# Mutating a minibinder against a Paenibacillus PadR regulator

The target is a PadR family transcriptional regulator from Paenibacillus, possibly just one domain of it: MNTLSYGLLGLLARASRSGYELMQYIQPFWQAKHSQIYPLLAKMEQEGYVTHEVVLQSDKPDKKVYSITSKGSDKLKIWINEPTTEPVLRDEMMLKAYSLWLTDPESAVRLFSSRAQMYADKLAYYENLMQGLKERESETSYLSPASPAFGRYILLQKALDNSKNGQNWCEWVLSMLKNG

The starting design is a 76-residue minibinder: MELDFSNPDELVEKIEEIVDELEKIMKKDKDYAYEAFKKLYDLVIENNPKFAKKQDYFKYYMDDLYDAVYDLYKKQ

The predicted pose of the binder on its target:
């Protein structure tokens, strides 16, 4: 079981889902490809962590819907309680920023303006997802740590905060580039 | 439209690009976009890639994608 597999189990613990739905729900928080998702589902089923049901459909191909098993749920609970390693964050922008003094001011402004736009786009994207969560849940149900929606809520809030902080950082550097 | 059936990861990426474009077209001409998707589905399924150990998952991916596109079409 790799980290992505546990992410999929977590999504299935909340509701039964197709492989495509799992891909859509994990994308905001974990980079994954369809070529990774479907083989992992097959392996987890072989190991007894998930099962599937074929839902017959009249106007489209049959739908394969996955569900977590009690074995899968127990495995997920054990993993949640294991220590988490410190993440390694690598951002090419940071190394370019370190050497910013070697380039002309116009190039420096372009670099940070482009990154500021990236954060603005991310902010809008995560604001949309957060709005969707709040519309789908009762007024404050997602605030309860026992709610199945709590994890998605705190992750979306983290993504919003990270995007805003990145935007603020870029604007601050841009103000310094204009005053220097 | 050129599809390379020799590499499943690259094929999926190309399919996703085409579907993204069809979603945009669907807002203006849903029947055209949906028929174009059905042709893409048939093309991929008829050329069902002989991807060694990944062949089974590709059918399921395409069926799931069809389900998602059908639902989007009905909402228009």
């Amino acid at each position: 079981m790799n980290t992505l597999s546990y992410g999929l189990l977590g999504l299935l613990a909340r509701a039964s889902r197709s492989g495509y739905e799992l891909m859509q729900y994990i994308q905001p928080f974990w980079q994954a490809k369809h070529s990774q998702i479907y083989p992992l589902l097959a392996k987890m089923e072989q190991e007894g962590y998930v099962t599937h049901e074929v839902v017959l459909q009249s106007d489209k191909p049959d739908k394969k819907v996955y569900s977590i098993t009690s074995k899968g749920s127990d495995k997920l609970k054990i993993w949640i309680n294991e220590p988490t390693t410190e993440p390694v964050l690598r951002d090419e922008m940071m190394l370019k920023a370190y050497s910013l003094w070697l380039t002309d001011p116009e190039s420096a402004v372009r670099l940070f303006s482009s990154r500021a736009q990236m954060y603005a786009d991310k902010l809008a994207y995560y604001e949309n997802l957060m709005q969707g969560l709040k519309e789908r849940e009762s007024e404050t149900s997602y605030l309860s740590p026992a709610s199945p929606a709590f994890g998605r809520y705190i992750l979306l809030q983290k993504a919003l905060d990270n995007s805003k902080n990145g935007q603020n950082w870029c604007e601050w550097v841009l103000s310094m580039l204009k005053n220097g | 439209m050129e599809l390379d059936f020799s590499n499943p990861d690259e094929l999926v990426e190309k399919i996703e690009e085409i579907v993204d474009e069809l979603e945009k077209i669907m807002k203006k001409d849903k029947d055209y976009a949906y028929e174009a998707f059905k042709k893409l589905y048939d093309l991929v399924i008829e050329n069902n890639p002989k991807f060694a150990k990944k062949q089974d998952y590709f059918k399921y991916y395409m069926d799931d994608l069809y389900d998602a596109v059908y639902d989007l079409y009905k909402k228009q």

The site includes the target's helical residues Tyr20, His34, Ser35, Tyr38 and Pro39, along with Lys33 and a loop-and-strand stretch from Gln57 to Tyr66. The binder lays its fourth helix across this surface, while its first helix sits near the target's His34.

All structures here are computed, and whether a mutation strengthens, weakens or preserves binding is likewise predicted rather than measured. Each mutant is made from, and compared with, the best design so far, called the working design.

1. The predicted affinity of D63N/D67Q about equals that of the working design. The binder's Asp67 forms salt bridges with the target's Lys60 and Lys63, which neutral Gln67 gives up while hydrogen bonding to the target's Gln57 and Lys60. The binder's Asn63 stays against the target's Pro61 and adds a hydrogen bond to the backbone of neighbouring Asp62. The new bonds may offset the lost charge pairs, and the starting design stays.

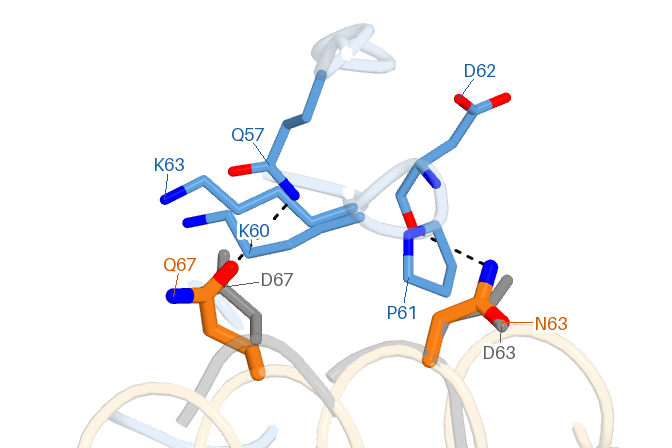
D63N and D67Q near the target's Gln57, Lys60, Pro61, Asp62 and Lys63, with old side chains in gray, new ones in orange and target residues in blue. The close-ups each come from a single predicted structure, whose polar contacts are dashed; a bond that most other predictions lack is treated as absent in the text.

2. For D64M/Y66W, the computed verdict is detrimental. The binder's Asp64 hydrogen bonds to the target's Tyr38 and to the backbone of its Gly19 and Tyr20, a job methionine is poorly equipped for. Tryptophan also adds bulk where the binder's Tyr66 rests on the target's Lys60 and Pro61. The mutant has no reliable bound structure, and either mutation could be responsible.

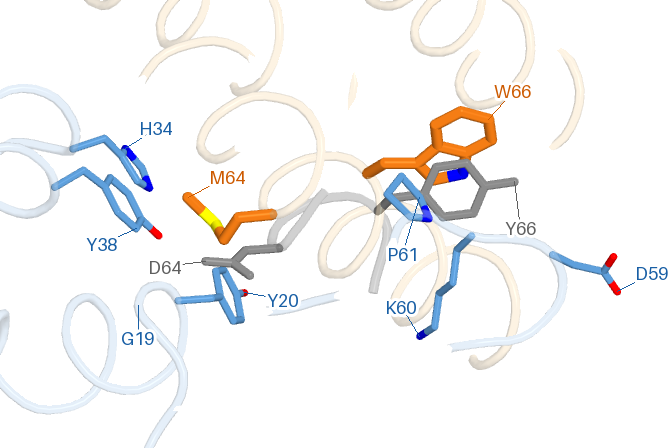
D64M and Y66W with the target's Gly19, Tyr20, Tyr38, Lys60 and Pro61.

3. Y41D/D67E behaves in the model as a weaker binder. The first mutation puts a charge in helix 2, where the binder's Tyr41 leans on the target's Pro61. The second lengthens the acid that pairs with the target's Lys60 and Lys63. The complex cannot be modelled with confidence, so what becomes of these contacts is unknown.

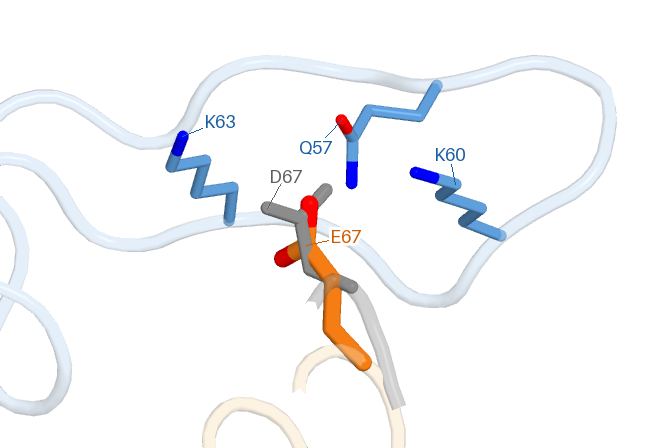
D67E beside the target's Gln57, Lys60 and Lys63.

4. The binder bearing Y57I/D63Y is expected to hold the target about as tightly as the working design does. Its Ile57 keeps the old tyrosine's contact with the target's Tyr38 and Pro39 but no longer reaches Ser35. Its Tyr63 covers the target's Pro61 and now Asp62 too. Elsewhere, some packing is lost and the binder's Asp56 gains a salt bridge to the target's Lys64. Gains and losses may cancel, and neither mutation is kept.

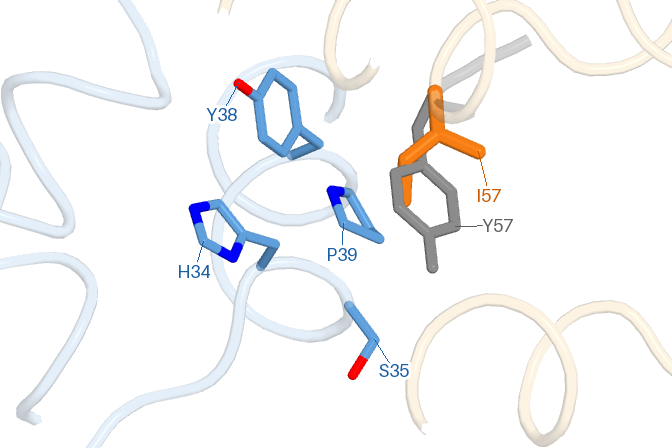
Y57I among the target's His34, Ser35, Tyr38 and Pro39.

5. With E13D/D64N, predicted affinity falls. Shortening the binder's Glu13 could strain its salt bridge with the target's Lys33. Asparagine keeps the shape of the binder's Asp64 but drops the charge and swaps an accepting oxygen for a donor group, probably a poorer match for the target's backbone NH groups. No dependable pose emerges to test either idea.

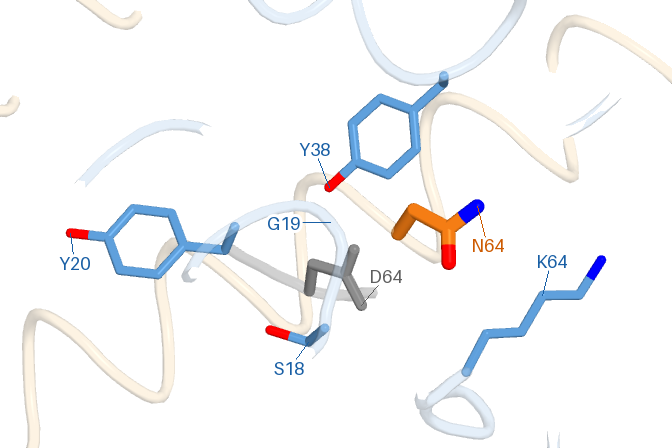
D64N near the target's Gly19, Tyr20 and Tyr38.

6. The computed affinity of Y41L/D64A trails that of the working design. Leucine keeps binder position 41 hydrophobic, though without the ring that met the target's Pro61. Alanine leaves position 64 with no side-chain hydrogen bonds to offer. That is a plausible cause, but the pose is again uncertain, and the starting design still stands.

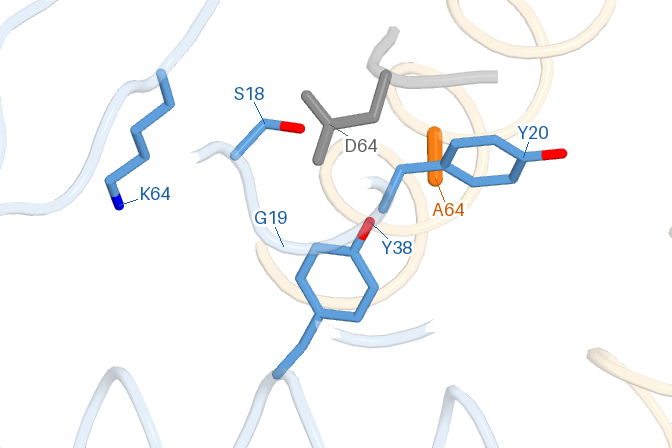
D64A, with the mutant laid onto the earlier design's pose, near the target's Gly19, Tyr20 and Tyr38.

7. Y57F/Y60E is predicted to be strongly beneficial. The binder's Phe57 stays against the target's Ser35 and Tyr38, trading contact with Pro39 for His34. The binder's Glu60 still lies along the target's Tyr38 and Lys64, as the tyrosine did, but now also forms a salt bridge with that lysine and a hydrogen bond to the target's Tyr66. Adding polar bonds without giving up packing is a likely source of the gain, although the two mutations arrive together. This mutant becomes the working design.

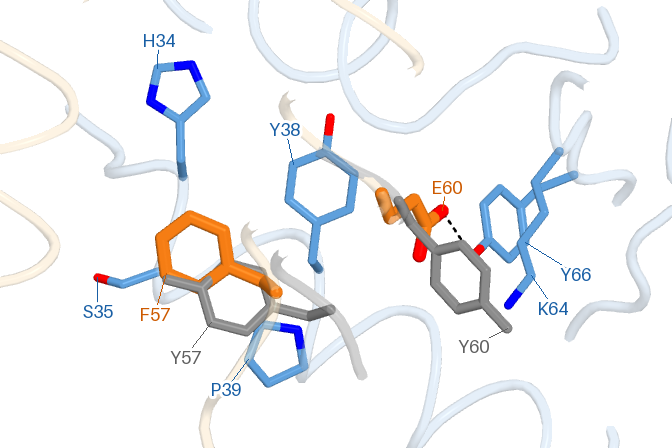
Y57F and Y60E with the target's His34, Ser35, Tyr38, Pro39, Lys64 and Tyr66.

8. Y41S/F57L comes out as a much weaker binder in the prediction. It removes the binder's Tyr41 ring and the Phe57 ring that covers the target's His34, Ser35 and Tyr38, and no convincing complex remains. Isoleucine was tolerated at binder position 57 in mutant 4, so losing that ring may not be the whole explanation. Serine at 41 could also matter.

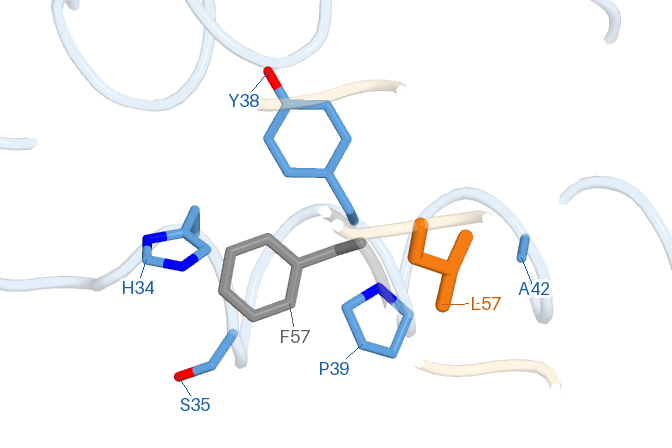
F57L near the target's His34, Ser35, Tyr38 and Pro39.

9. The binder bearing Y34F/E60F is modelled to engage the target far less tightly than the working design does. Its Tyr34, in helix 2, only grazes the target's Asp59, and Phe34 makes no lasting contact. The binder's Phe60 still lies against the target's Tyr38 and Lys64, but the salt bridge and the hydrogen bond to the target's Tyr66 are gone. Packing alone seems a poor substitute for the carboxylate.

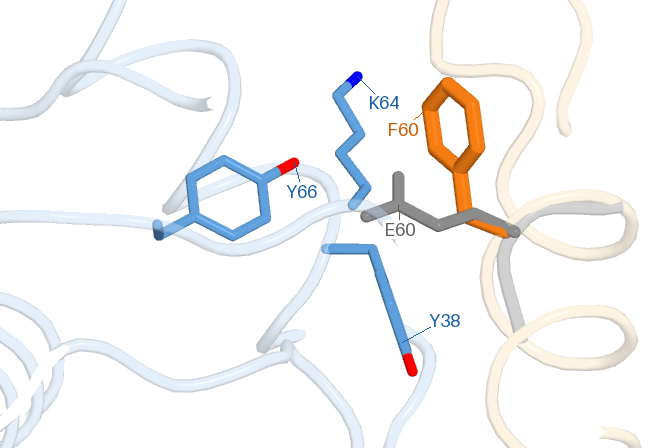
E60F beside the target's Tyr38, Lys64 and Tyr66.

10. With D9A/D64N, expected affinity drops sharply. In the working design, the binder's Asp9 pairs with the target's Lys33 and hydrogen bonds to its Ser35, whereas Ala9 merely brushes the serine. The binder's Asn64 keeps the hydrogen bond to the target's Tyr38 but loses the one to the Tyr20 backbone. Both helices lose polar anchors at once, so their shares of the drop cannot be separated.

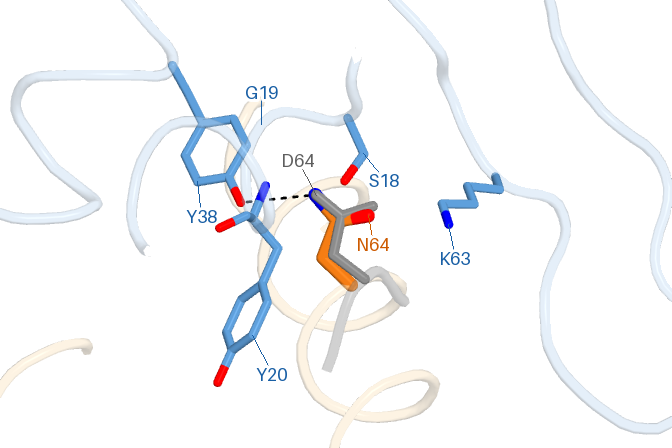
D64N with the target's Gly19, Tyr20 and Tyr38.

11. The predicted affinity of F57Y/Y66F roughly matches that of the working design. Back at binder position 57, tyrosine covers the same target residues as phenylalanine, plus Pro39. The binder's Phe66 still rests on the target's Lys60 and Pro61. Neither hydroxyl appears to matter much, which points to Glu60 as the likelier driver in mutant 7. The working design is unchanged.

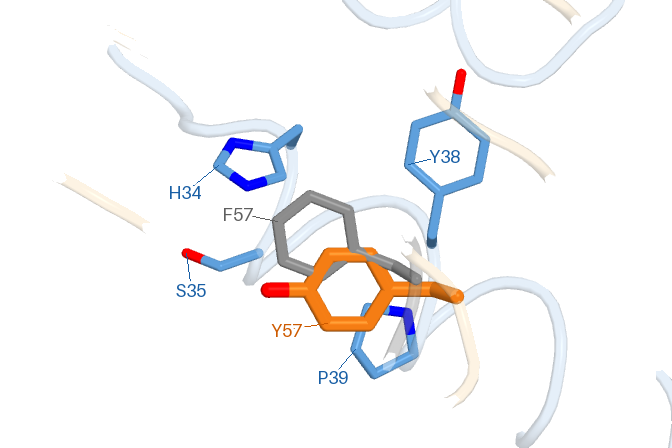
F57Y among the target's His34, Ser35, Tyr38 and Pro39.

12. For Y61S/D71E, the computed verdict is little change. The binder's Tyr61 spans the target's Tyr20, His34 and Tyr38, while Ser61 reaches only Tyr38. The binder's Glu71 preserves the salt bridge to the target's Lys60. In helix 1, Asp9 exchanges its bonds to the target's Lys33 and Ser35 for one to the His34 backbone. The contacts do not clearly explain why losing so large a ring costs so little, and the mutant is not kept.

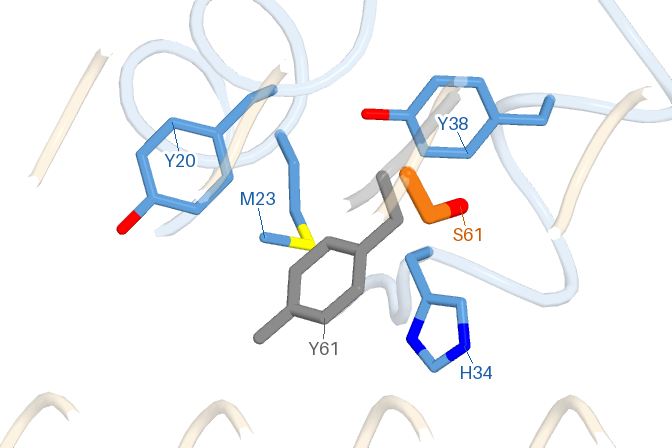
Y61S near the target's Tyr20, His34 and Tyr38.

13. Y61M/D64A behaves as a poorer binder in the model. The binder's Met61 holds on to the target's His34 and Tyr38 but not Tyr20. Its Ala64 touches the target's Tyr38 with no hydrogen bonds left, and helix 1 contacts also shift. Since even serine was tolerated at binder position 61, the loss of Asp64 is the stronger suspect.

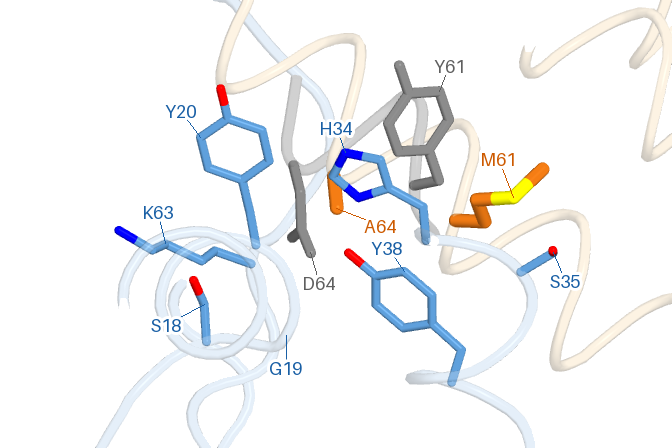
Y61M and D64A with the target's Gly19, Tyr20, His34 and Tyr38.

14. The binder bearing P8I/V12I is predicted to grip the target more tightly than the working design does. Its Ile12 sits against the target's His34, as valine did, with a little more hydrophobic surface. Binder position 8 has no steady target contact before or after, though replacing proline may stabilize helix 1. Elsewhere, the binder's Glu16 gains a hydrogen bond to the target's Tyr20, while its Phe57 slips off the target's His34. Both mutations are carried forward.

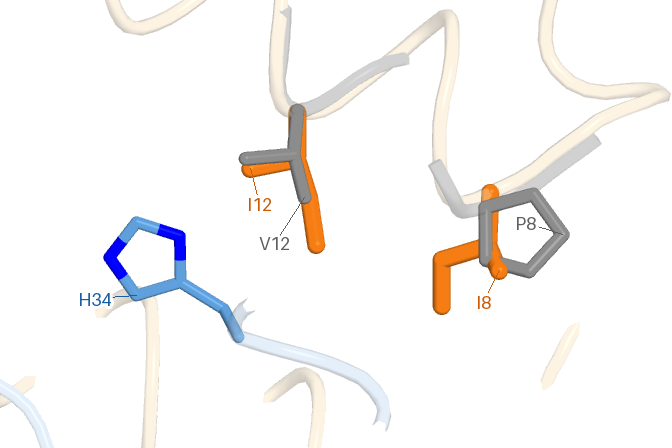
P8I and V12I, shown with the target's His34.

15. With A52L/Q55N, computed affinity improves. Binder position 52 lies in helix 3 and position 55 in the loop after it, and neither makes sustained contact with the target in either form. The contacts therefore do not explain the gain, though an effect on how the binder supports helix 4 is conceivable. This mutant is the new working design.

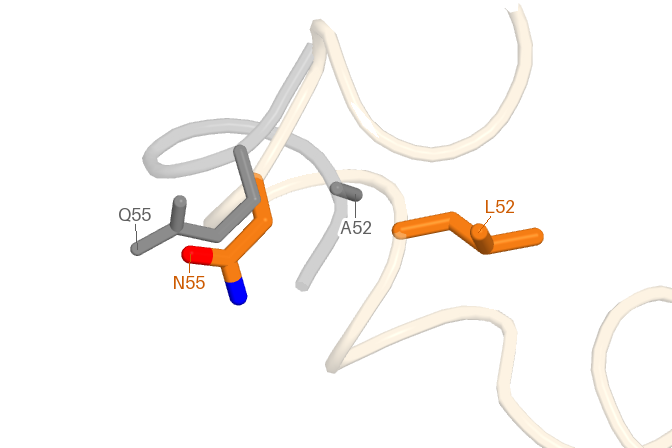
A52L and Q55N, with no target residue close enough to be drawn.

16. The expected affinity of E60Y/D71E falls far below that of the working design. The binder's Tyr60 lies against the target's Tyr38 and Lys64, but without the glutamate's salt bridge or its hydrogen bond to the target's Tyr66. Glu71 keeps its pairing with the target's Lys60 and was tolerated in mutant 12, so the loss most likely comes from binder position 60.

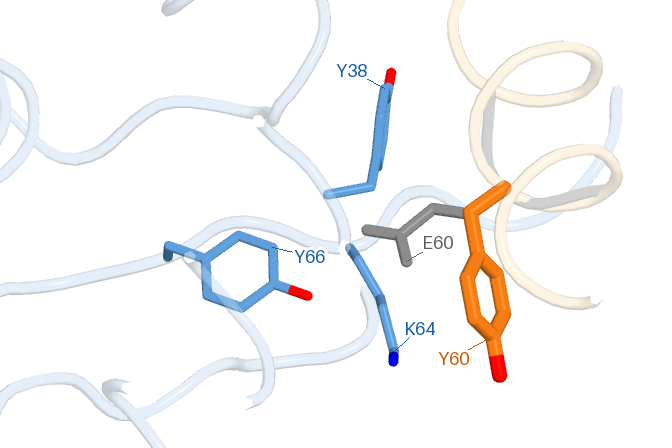
E60Y beside the target's Tyr38, Lys64 and Tyr66.

17. I12V/D64M is predicted to be strongly detrimental. The binder's Val12 still touches the target's His34. Its Met64 lies against the target's Ser18, Tyr20 and Lys63, giving up the hydrogen bonds to Tyr38 and the Tyr20 backbone. The binder's Glu16 and Leu65 also lose contact with that Tyr20. Undoing V12I may contribute, but the result fits the other replacements of Asp64, and the mutant is dropped.

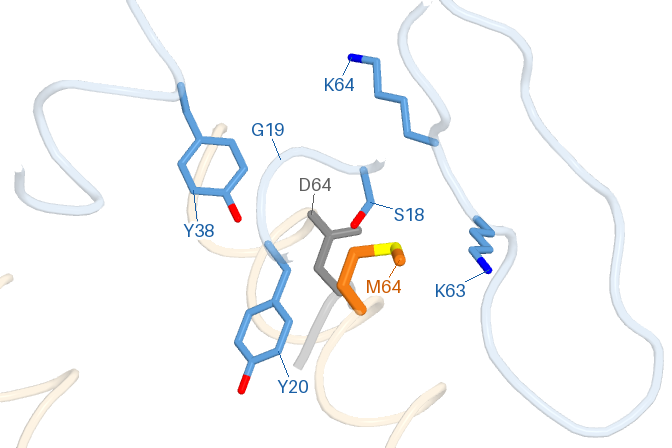
D64M with the target's Ser18, Tyr20, Tyr38 and Lys63.

The best design overall is mutant 15, which carries P8I/V12I/A52L/Q55N/Y57F/Y60E. It has a confidently modelled interface and is predicted to bind far better than the starting design.

Its sequence is: MELDFSNIDELIEKIEEIVDELEKIMKKDKDYAYEAFKKLYDLVIENNPKFLKKNDFFKEYMDDLYDAVYDLYKKQ

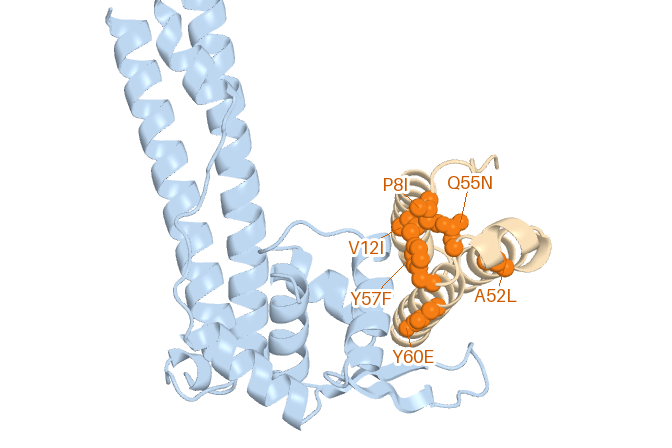
The final complex, with the target in pale blue, the binder in pale orange and side chains that differ from the start as orange spheres.

For this target, the predictions favor two acids on the binder's fourth helix. Glu60 pairs with the target's Lys64 and hydrogen bonds to its Tyr66, while Asp64 bonds to the target's Tyr38 and Tyr20 backbone. Every mutant that removes either one fares worse, though always with a second mutation alongside.

Around these acids, the models favor phenylalanine or tyrosine at binder position 57, against the target's Tyr38, and at 66, against its Pro61. Isoleucine at binder position 12 suits the target's His34, and came in with Ile8. The binder's Asp9, Asp67 and Asp71 meet target lysines, although Gln67 and Glu71 appear acceptable, and positions 61 and 63 also seem forgiving. Leu52 and Asn55 help as a pair, for reasons the contacts do not show.

The predictions argue against aromatic rings at binder position 60 and against asparagine, alanine or methionine at 64. They also suggest caution with the binder's Tyr41, since no mutant that replaces it gives a reliable pose.